# Mutational analysis of a minibinder against a SAM domain-containing protein

The target is a SAM domain-containing protein from Euteleostomi.

Target sequence: MRLTSGSETEDPVTPELSSGTVEEWLEAIKMGQYKEHFSNAGYVTLDSVIYINSSDLGNMGVTLVGHQKKILTSIQSLQTQGTHVQV

Starting minibinder sequence: DLAFSANLSARDLRILRSIYRRRDRFVEAFTGASSPRQKERLANAFFLELLRFERQNPVLKRYIERIEDAVLEMVDENIDWAKLFAEEGQ

Co-folded model of the target and the binder:
Amino acid sequence: MRLTSGSETEDPVTPELSSGTVEEWLEAIKMGQYKEHFSNAGYVTLDSVIYINSSDLGNMGVTLVGHQKKILTSIQSLQTQGTHVQV
Amino acid sequence: DLAFSANLSARDLRILRSIYRRRDRFVEAFTGASSPRQKERLANAFFLELLRFERQNPVLKRYIERIEDAVLEMVDENIDWAKLFAEEGQ
């Protein structure tokens, strides 16, 4: 079993950590280049992330549609599981 | 003959083949592009096209997602993101 990597099947990676999890979530979906974009826009907890839409992503500087889709798909997975907003 | 297309109609196969042709044309144009900004513009046009195909053809969703994933990997490996962020604004 690797950390949150490869061994956990081919499903999207599910973030599980506390208030520092936005950065880890971004790394897990290979979007770590956007850590500062999210922080600068005030998205510092997964609670705040689950309401992001494509307009929000564009406004914060995530302009590649393929990146937007990966991020939004992962957010949808977080919402479906509803379990990883840790305080 | 695609291993994962066993249950696709002739119409669905024709659409999927059209998507592969469009991918090949995109890859040619992307490879020839001279700047990260032009590469990003080309990639965005193709990703929007893929989203449209996916919305219109739900049965093709997983096939289109596999194409999307492969294309995104190539794009990420071939764009200088630091340079693009400096050029495209933040």
């Amino acid at each position: 079993m690797r950390l949150t990597s490869g061994s956990e099947t081919e499903d999207p990676v599910t973030p599980e950590l506390s208030s520092g999890t936005v950065e880890e979530w971004l790394e897990a979906i290979k979007m770590g280049q956007y850590k500062e974009h999210f922080s600068n826009a005030g998205y510092v907890t997964l609670d705040s992330v689950i309401y992001i839409n494509s307009s929000d992503l564009g406004n914060m500087g995530v302009t590649l549609v393929g990146h937007q889709k990966k991020i939004l798909t992962s957010i949808q997975s977080l919402q479906t599981q509803g379990t990883h907003v840790q305080v | 003959d695609l291993a994962f297309s066993a249950n696709l109609s002739a119409r669905d196969l024709r659409i999927l083949r059209s998507i592969y042709r469009r991918r090949d044309r995109f890859v040619e144009a992307f490879t020839g592009a001279s700047s990260p900004r032009q590469k990003e513009r080309l990639a965005n046009a193709f990703f929007l096209e893929l989203l449209r195909f996916e919305r219109q053809n739900p049965v093709l969703k997983r096939y289109i997602e596999r194409i999307e994933d492969a294309v995104l990997e190539m794009v990420d490996e071939n764009i200088d993101w630091a340079k693009l962020f400096a050029e495209e604004g933040q």

All structures and binding effects described here are computed, and none has been measured.

## Step 1. N44W

Asn44, on binder helix 3, hydrogen-bonds to the backbone of target Thr63 and Val65 and lies against Leu64 and Val65. Its replacement by tryptophan is computed to be strongly unfavorable, and the starting design remains the parent sequence. No reliable binding pose emerges. A bulky indole probably can neither fit this site nor reproduce the amide's hydrogen bonds.

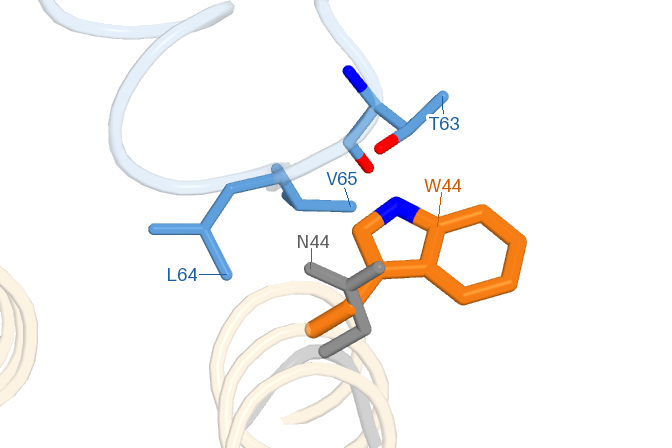
N44W, overlaid on the earlier design's pose beside target Thr63, Leu64 and Val65, with the old side chain in gray, the new one in orange and target residues in blue. Throughout, dashed lines are the polar contacts of just the one model drawn; the description keeps to bonds found in a majority of the models.

## Step 2. S18R, W81L and F85E

On binder helix 5, Trp81 rests against target Leu64 and His67, and Phe85 against Gln33, Tyr34 and His37; Ser18, on helix 2, has no stable target contact. Together the three mutations are computed to be neutral and are not retained. None of the new residues engages the target consistently, which suggests that the aromatic contacts of helix 5 contribute little in this background.

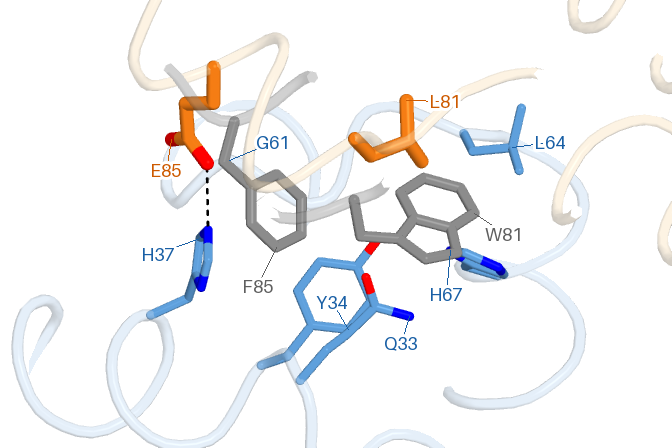
W81L and F85E, with target Gln33, Tyr34, His37, Leu64 and His67.

## Step 3. L72Q

Leu72, on binder helix 4, covers target Gly66, His67 and Lys70. With glutamine here, computed binding is essentially unchanged, and leucine stays. Gln72 leaves Lys70 but still meets Gly66 and His67, adding a hydrogen bond to the latter. Binder Glu40 gains contact with target Leu64, while Phe47 loses it and binder Glu68 no longer lies along target Lys69. These gains and losses may roughly cancel.

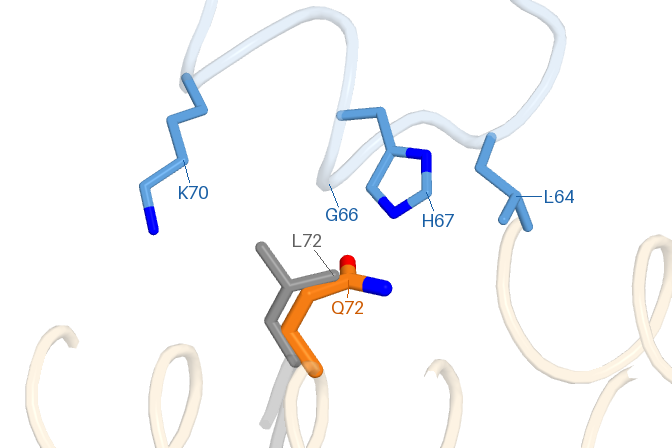
L72Q, with target Gly66, His67 and Lys70.

## Step 4. Y63N

Tyr63 belongs to binder helix 4 and makes no persistent contact with the target. The change to asparagine is computed to be favorable, and this variant becomes the parent sequence. Asn63 makes no such contact either, so the interface does not explain the gain; an indirect effect on the binder's own structure is possible.

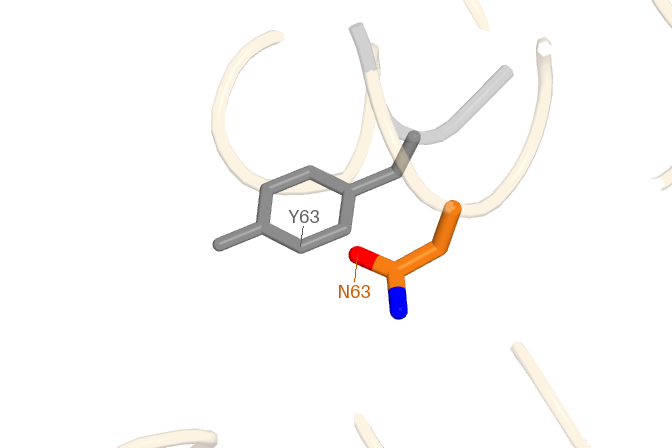
Y63N, with no target residue near enough to be drawn.

## Step 5. E68F, W81F and F85E

Binder Glu68, on helix 4, lies along target Lys69 and forms a salt bridge with it. Trp81 contacts target Leu64 and His67, and Phe85 contacts Gln33, Tyr34 and His37. The combination is computed to be favorable, and all three mutations enter the parent sequence.

Phe68 gives up the salt bridge but covers target Gly66 as well as Lys69. Phe81 keeps the partners of the tryptophan, Glu85 only grazes His37, and binder Asp76 loses its nonpolar contact with His67. Because glycine has no side chain, it leaves room for a flat ring to approach the target backbone. This is a plausible source of the gain, although no mutation is isolated here.

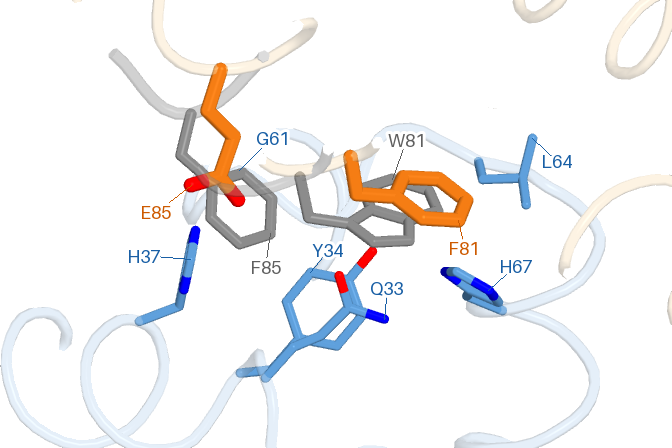
W81F and F85E, with target Gln33, Tyr34, His37, Leu64 and His67.

## Step 6. L48K

Leu48, on binder helix 3, touches target Val65. Lysine in its place is computed to be neutral, leaving the parent sequence as it was. Lys48 preserves the contact, presumably through the aliphatic part of its side chain. The salt bridge between binder Asp69 and target Lys70 disappears without evident cost.

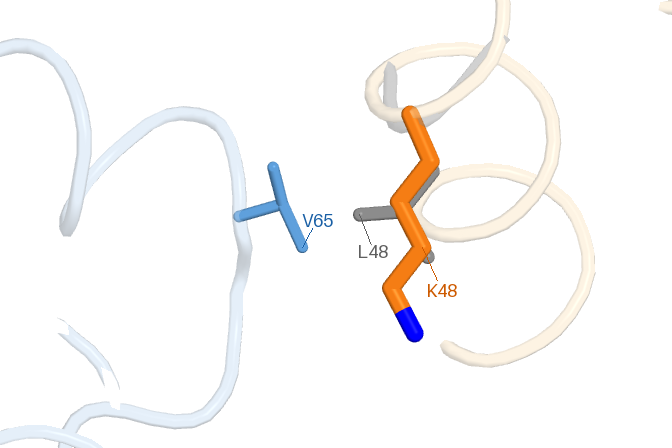
L48K, with target Val65.

## Step 7. E40D and F68L

Glu40, on binder helix 3, hydrogen-bonds to target Thr63, while Phe68 spans target Gly66 and Lys69. Changing both is computed to be unfavorable, and the pair is discarded. Asp40 loses the hydrogen bond and merely brushes Leu64, Leu68 retains only Lys69, and binder Val75 parts from target Leu64. Both new side chains are smaller and probably fall short of their former partners, but their effects cannot be separated.

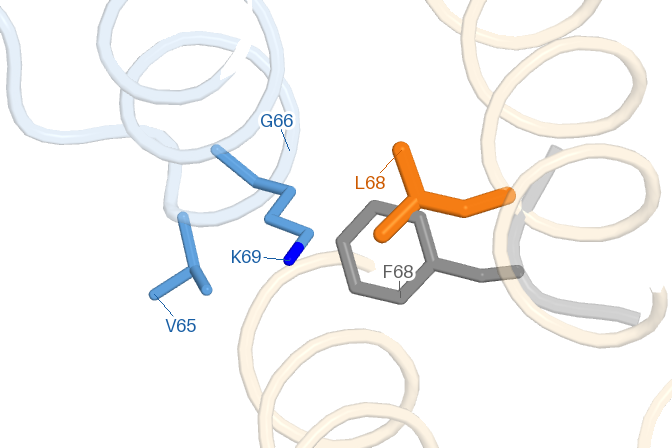
F68L, with target Val65, Gly66 and Lys69.

## Step 8. N44I

Isoleucine replaces binder Asn44, the residue that bonds to the backbone of target Thr63 and Val65. The computed effect is strongly unfavorable, so asparagine stays. The complex cannot be modelled with confidence. Isoleucine is much smaller than tryptophan, which suggests that bulk is not the whole problem: a hydrocarbon side chain would leave those backbone groups without a hydrogen-bonding partner.

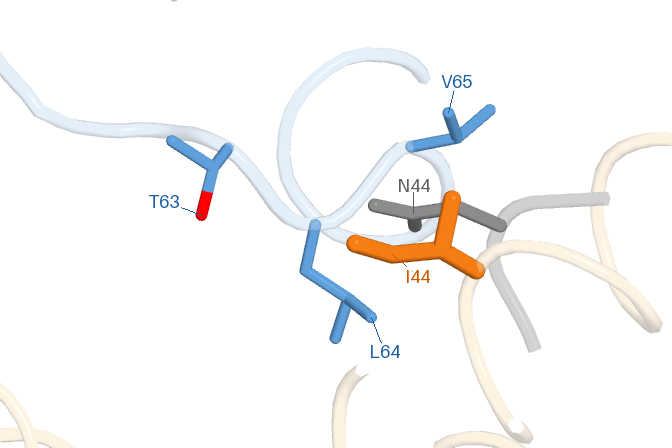
N44I, with target Thr63, Leu64 and Val65.

## Step 9. V75N

In the parent sequence, Val75 of binder helix 4 sits against target Leu64. This mutation is computed to be highly unfavorable and is rejected. Asn75 still reaches Leu64, but binder Phe81 loses both Leu64 and His67. A polar amide is probably a poor neighbor for the target leucine and may disturb the hydrophobic cluster around it.

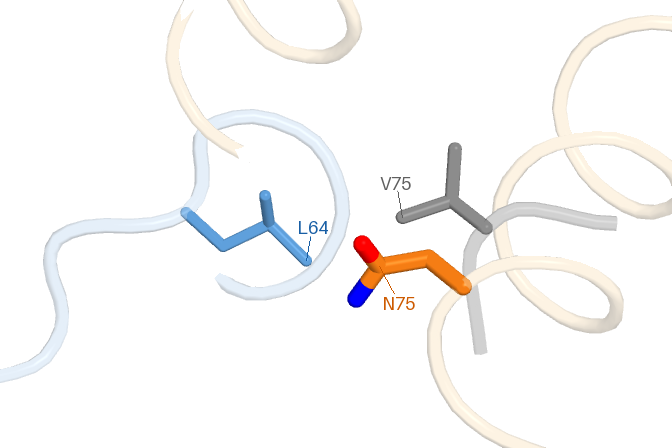
V75N, with target Leu64.

## Step 10. D69S

Binder Asp69, on helix 4, forms a salt bridge with target Lys70. Serine is computed to make no appreciable difference and is not adopted. Ser69 has no lasting target contact, so the bridge appears dispensable, as step 6 also suggests. Ion pairs exposed to water often contribute little.

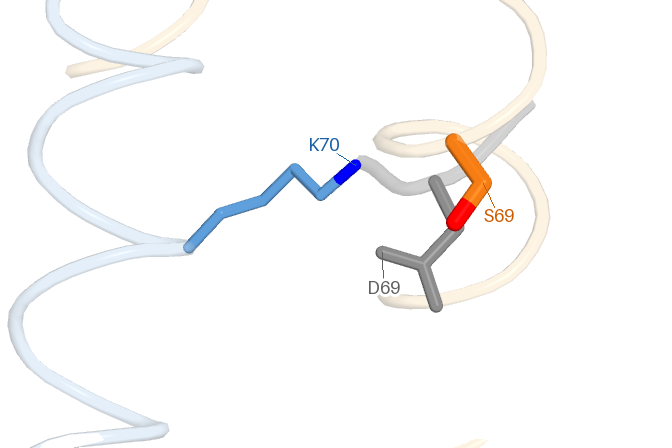
D69S, with target Lys70.

## Step 11. N44W

Tryptophan again replaces binder Asn44 and its bonds to the backbone of target Thr63 and Val65, now alongside the mutations from steps 4 and 5. It is computed to be strongly unfavorable here too, and the parent sequence stands. No dependable pose is found, so the gains elsewhere apparently cannot compensate for losing this anchor.

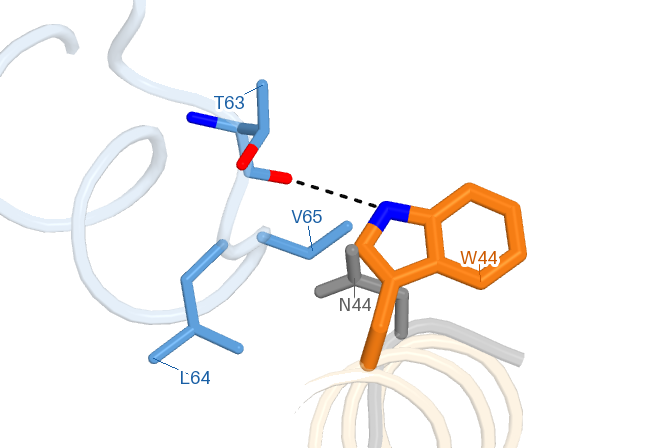
N44W, shown with target Thr63, Leu64 and Val65.

## Step 12. E54K and L72D

Glu54, on binder helix 3, forms a salt bridge with target Lys69, and Leu72 covers target Gly66, His67 and Lys70. The double mutation is computed to be strongly unfavorable and is dropped. Lys54 brings a positive charge close to Lys69, and Asp72 makes only glancing contact with Gly66 and His67, although binder Asp76 regains nonpolar contact with His67. Repulsion and the cost of partly burying a carboxylate could each contribute.

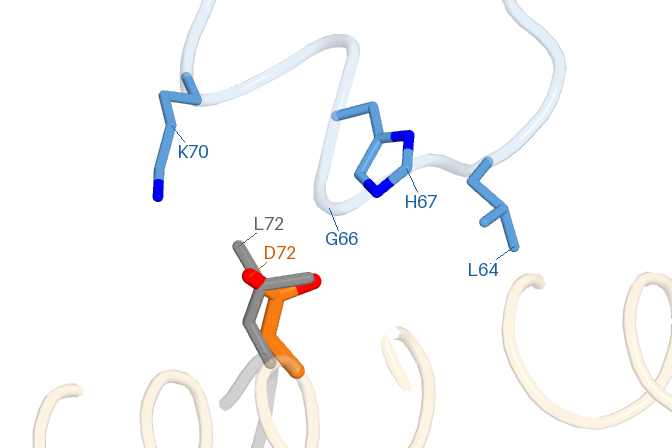
L72D, with target Gly66, His67 and Lys70.

## Step 13. L51K, E54R and D76E

Leu51 and Glu54 of binder helix 3 both engage target Lys69, by nonpolar contact and a salt bridge respectively. Asp76, on helix 4, hydrogen-bonds to target His67. This set is computed to be unfavorable and is not carried forward.

Neither Lys51 nor Arg54 holds a target contact. Glu76 keeps the hydrogen bond and also lies against His67, and binder Glu65 forms a new salt bridge with target Lys69. The likeliest cause is the exchange of that lysine's partners for basic residues, though the mutations are not tested singly.

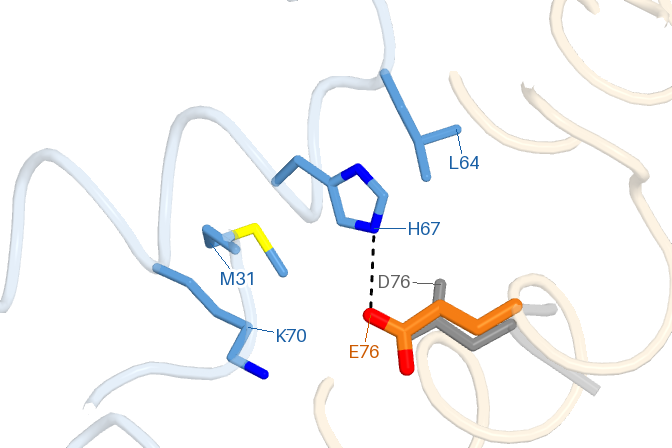
D76E, with target Leu64, His67 and Lys70.

## Step 14. N44M

Methionine takes the place of binder Asn44 at the backbone of target Thr63 and Val65. The mutation is computed to be severely unfavorable, and asparagine is kept. Once more there is no trustworthy pose. Aromatic, branched and flexible side chains now give the same result, pointing to a need for the compact amide and its hydrogen bonds.

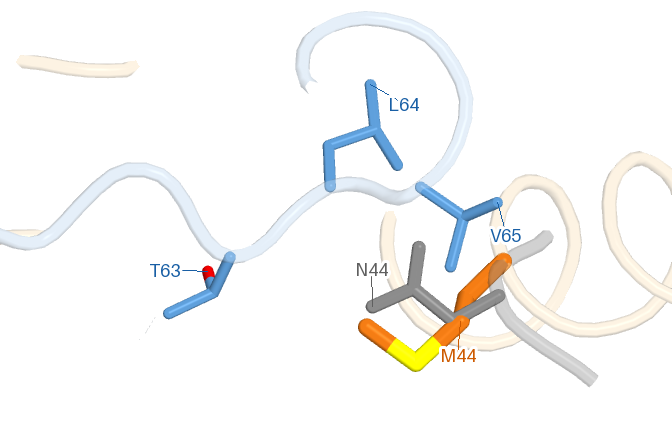
N44M, with target Thr63, Leu64 and Val65.

## Step 15. E65N and F68N

On binder helix 4, Glu65 lightly touches target Lys69, and Phe68 covers target Gly66 and Lys69. Asparagine at both positions is computed to be unfavorable, so the parent sequence is unchanged. Asn65 hydrogen-bonds to Lys69, but Asn68 scarcely reaches it and leaves Gly66. Binder Asp69 also loses its bridge to target Lys70. As in step 7, a decline accompanies removal of the ring, consistent with a role for Phe68 without proving it.

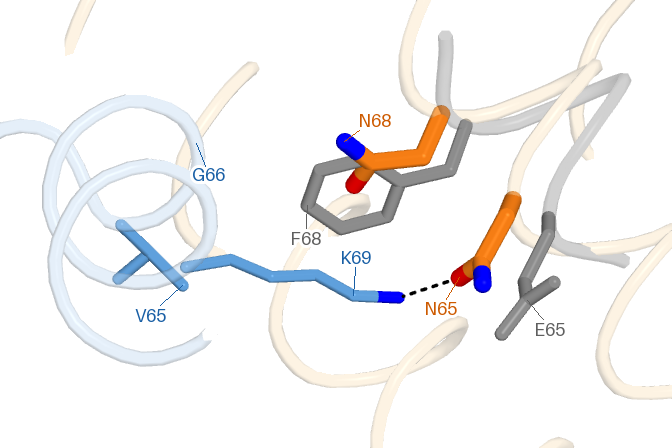
E65N and F68N, with target Val65, Gly66 and Lys69.

## Step 16. L48R and D76F

Binder Leu48 contacts target Val65, and Asp76 hydrogen-bonds to target His67. Mutating the two together is computed to be strongly unfavorable, and neither change is kept. Arg48 still touches Val65, while Phe76 rests against Gln33 and His67 with no hydrogen bond. Since position 48 tolerates lysine, the lost bond or the added bulk at 76 is the more likely cause, although arginine may behave differently from lysine.

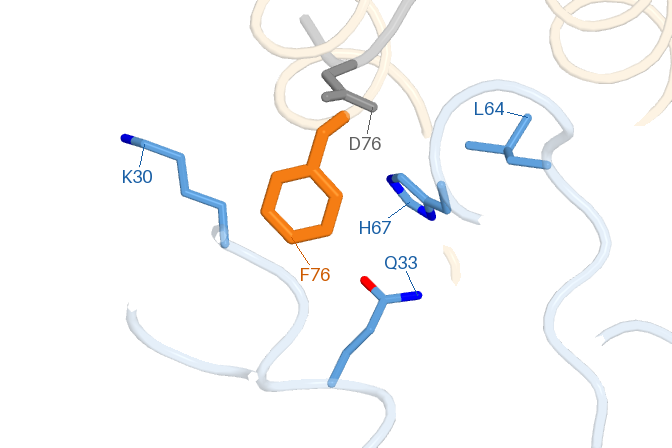
D76F, with target Lys30, Gln33, Leu64 and His67.

## Step 17. F47L and F68W

Phe47, on binder helix 3, spans target Leu64, Val65 and Gly66, and Phe68 meets Gly66 and Lys69. For this pair the computed effect is strongly unfavorable, and both phenylalanines remain.

Leu47 reaches only Val65. Trp68 keeps its predecessor's partners, but the salt bridges from binder Glu54 to target Lys69 and binder Asp69 to target Lys70 are lost, as is the contact of Leu72 with Lys70. The smaller leucine may leave a gap, and the larger indole may displace its neighbors.

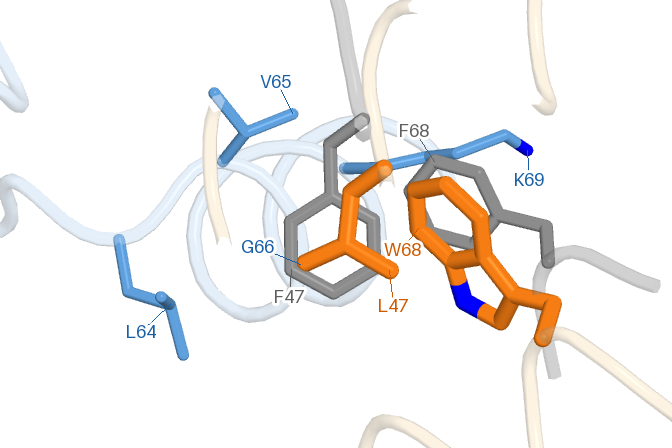
F47L and F68W, with target Leu64, Val65, Gly66 and Lys69.

## Step 18. A29R and L72V

Ala29, on binder helix 2, has no regular contact with the target, whereas Leu72 covers target Gly66, His67 and Lys70. The two mutations are computed to be favorable and are both retained. Arg29 also makes no regular contact, and Val72 keeps Gly66 and Lys70 while releasing His67. Valine may fit more comfortably, or arginine may act indirectly; the contacts do not account for the gain.

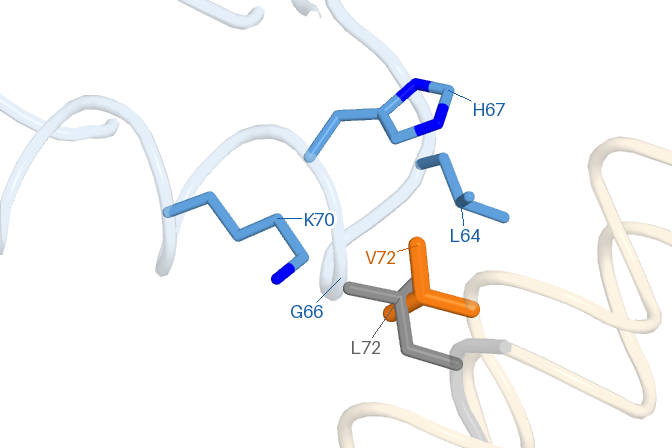
L72V, with target Gly66, His67 and Lys70.

## The final design and the requirements of the target

The best design comes from step 18 and carries A29R, Y63N, E68F, L72V, W81F and F85E. Its predicted binding is far more favorable than that of the starting design, and its interface is modelled with confidence. In this model, binder Glu85 lies against target His37 and hydrogen-bonds to it.

Final sequence: DLAFSANLSARDLRILRSIYRRRDRFVERFTGASSPRQKERLANAFFLELLRFERQNPVLKRNIERIFDAVVEMVDENIDFAKLEAEEGQ

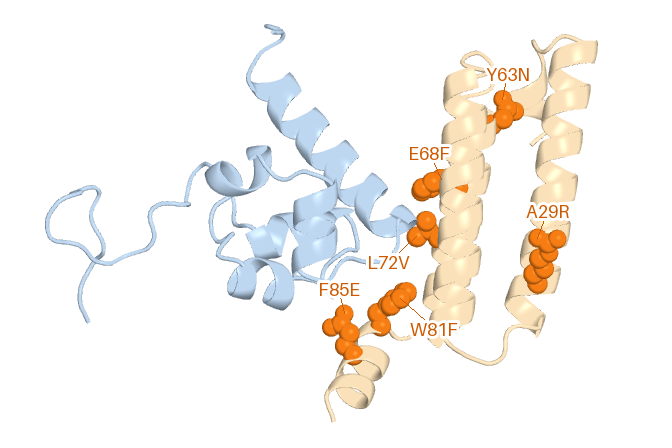
The final complex, with the target in pale blue, the binder in pale orange and the side chains that differ from the start as orange spheres.

The predictions favor a binder whose helices 3 and 4 engage the target from Thr63 to Lys70, where a loop leads into a helix. The clearest preference is for Asn44, bonded to the backbone of target Thr63 and Val65, followed by a nonpolar residue such as Val75 against target Leu64.

Evidence from combined mutations also favors phenylalanine at binder positions 47 and 68, around target Gly66, and an uncharged residue such as valine at 72. It supports keeping Leu51 and Glu54 beside target Lys69, and hydrogen-bonding partners for target Thr63 and His67 at binder positions 40 and 76. Binder positions 48, 69, 81 and 85 appear more tolerant, while the predicted benefit of Asn63 remains unexplained.

The changes predicted to be most worth avoiding are hydrophobic replacements of binder Asn44 and a polar amide at 75. With less certainty, the same holds for positive charge near target Lys69, a carboxylate at binder position 72, an aromatic ring at 76, and a change of side-chain size at 47 or 68.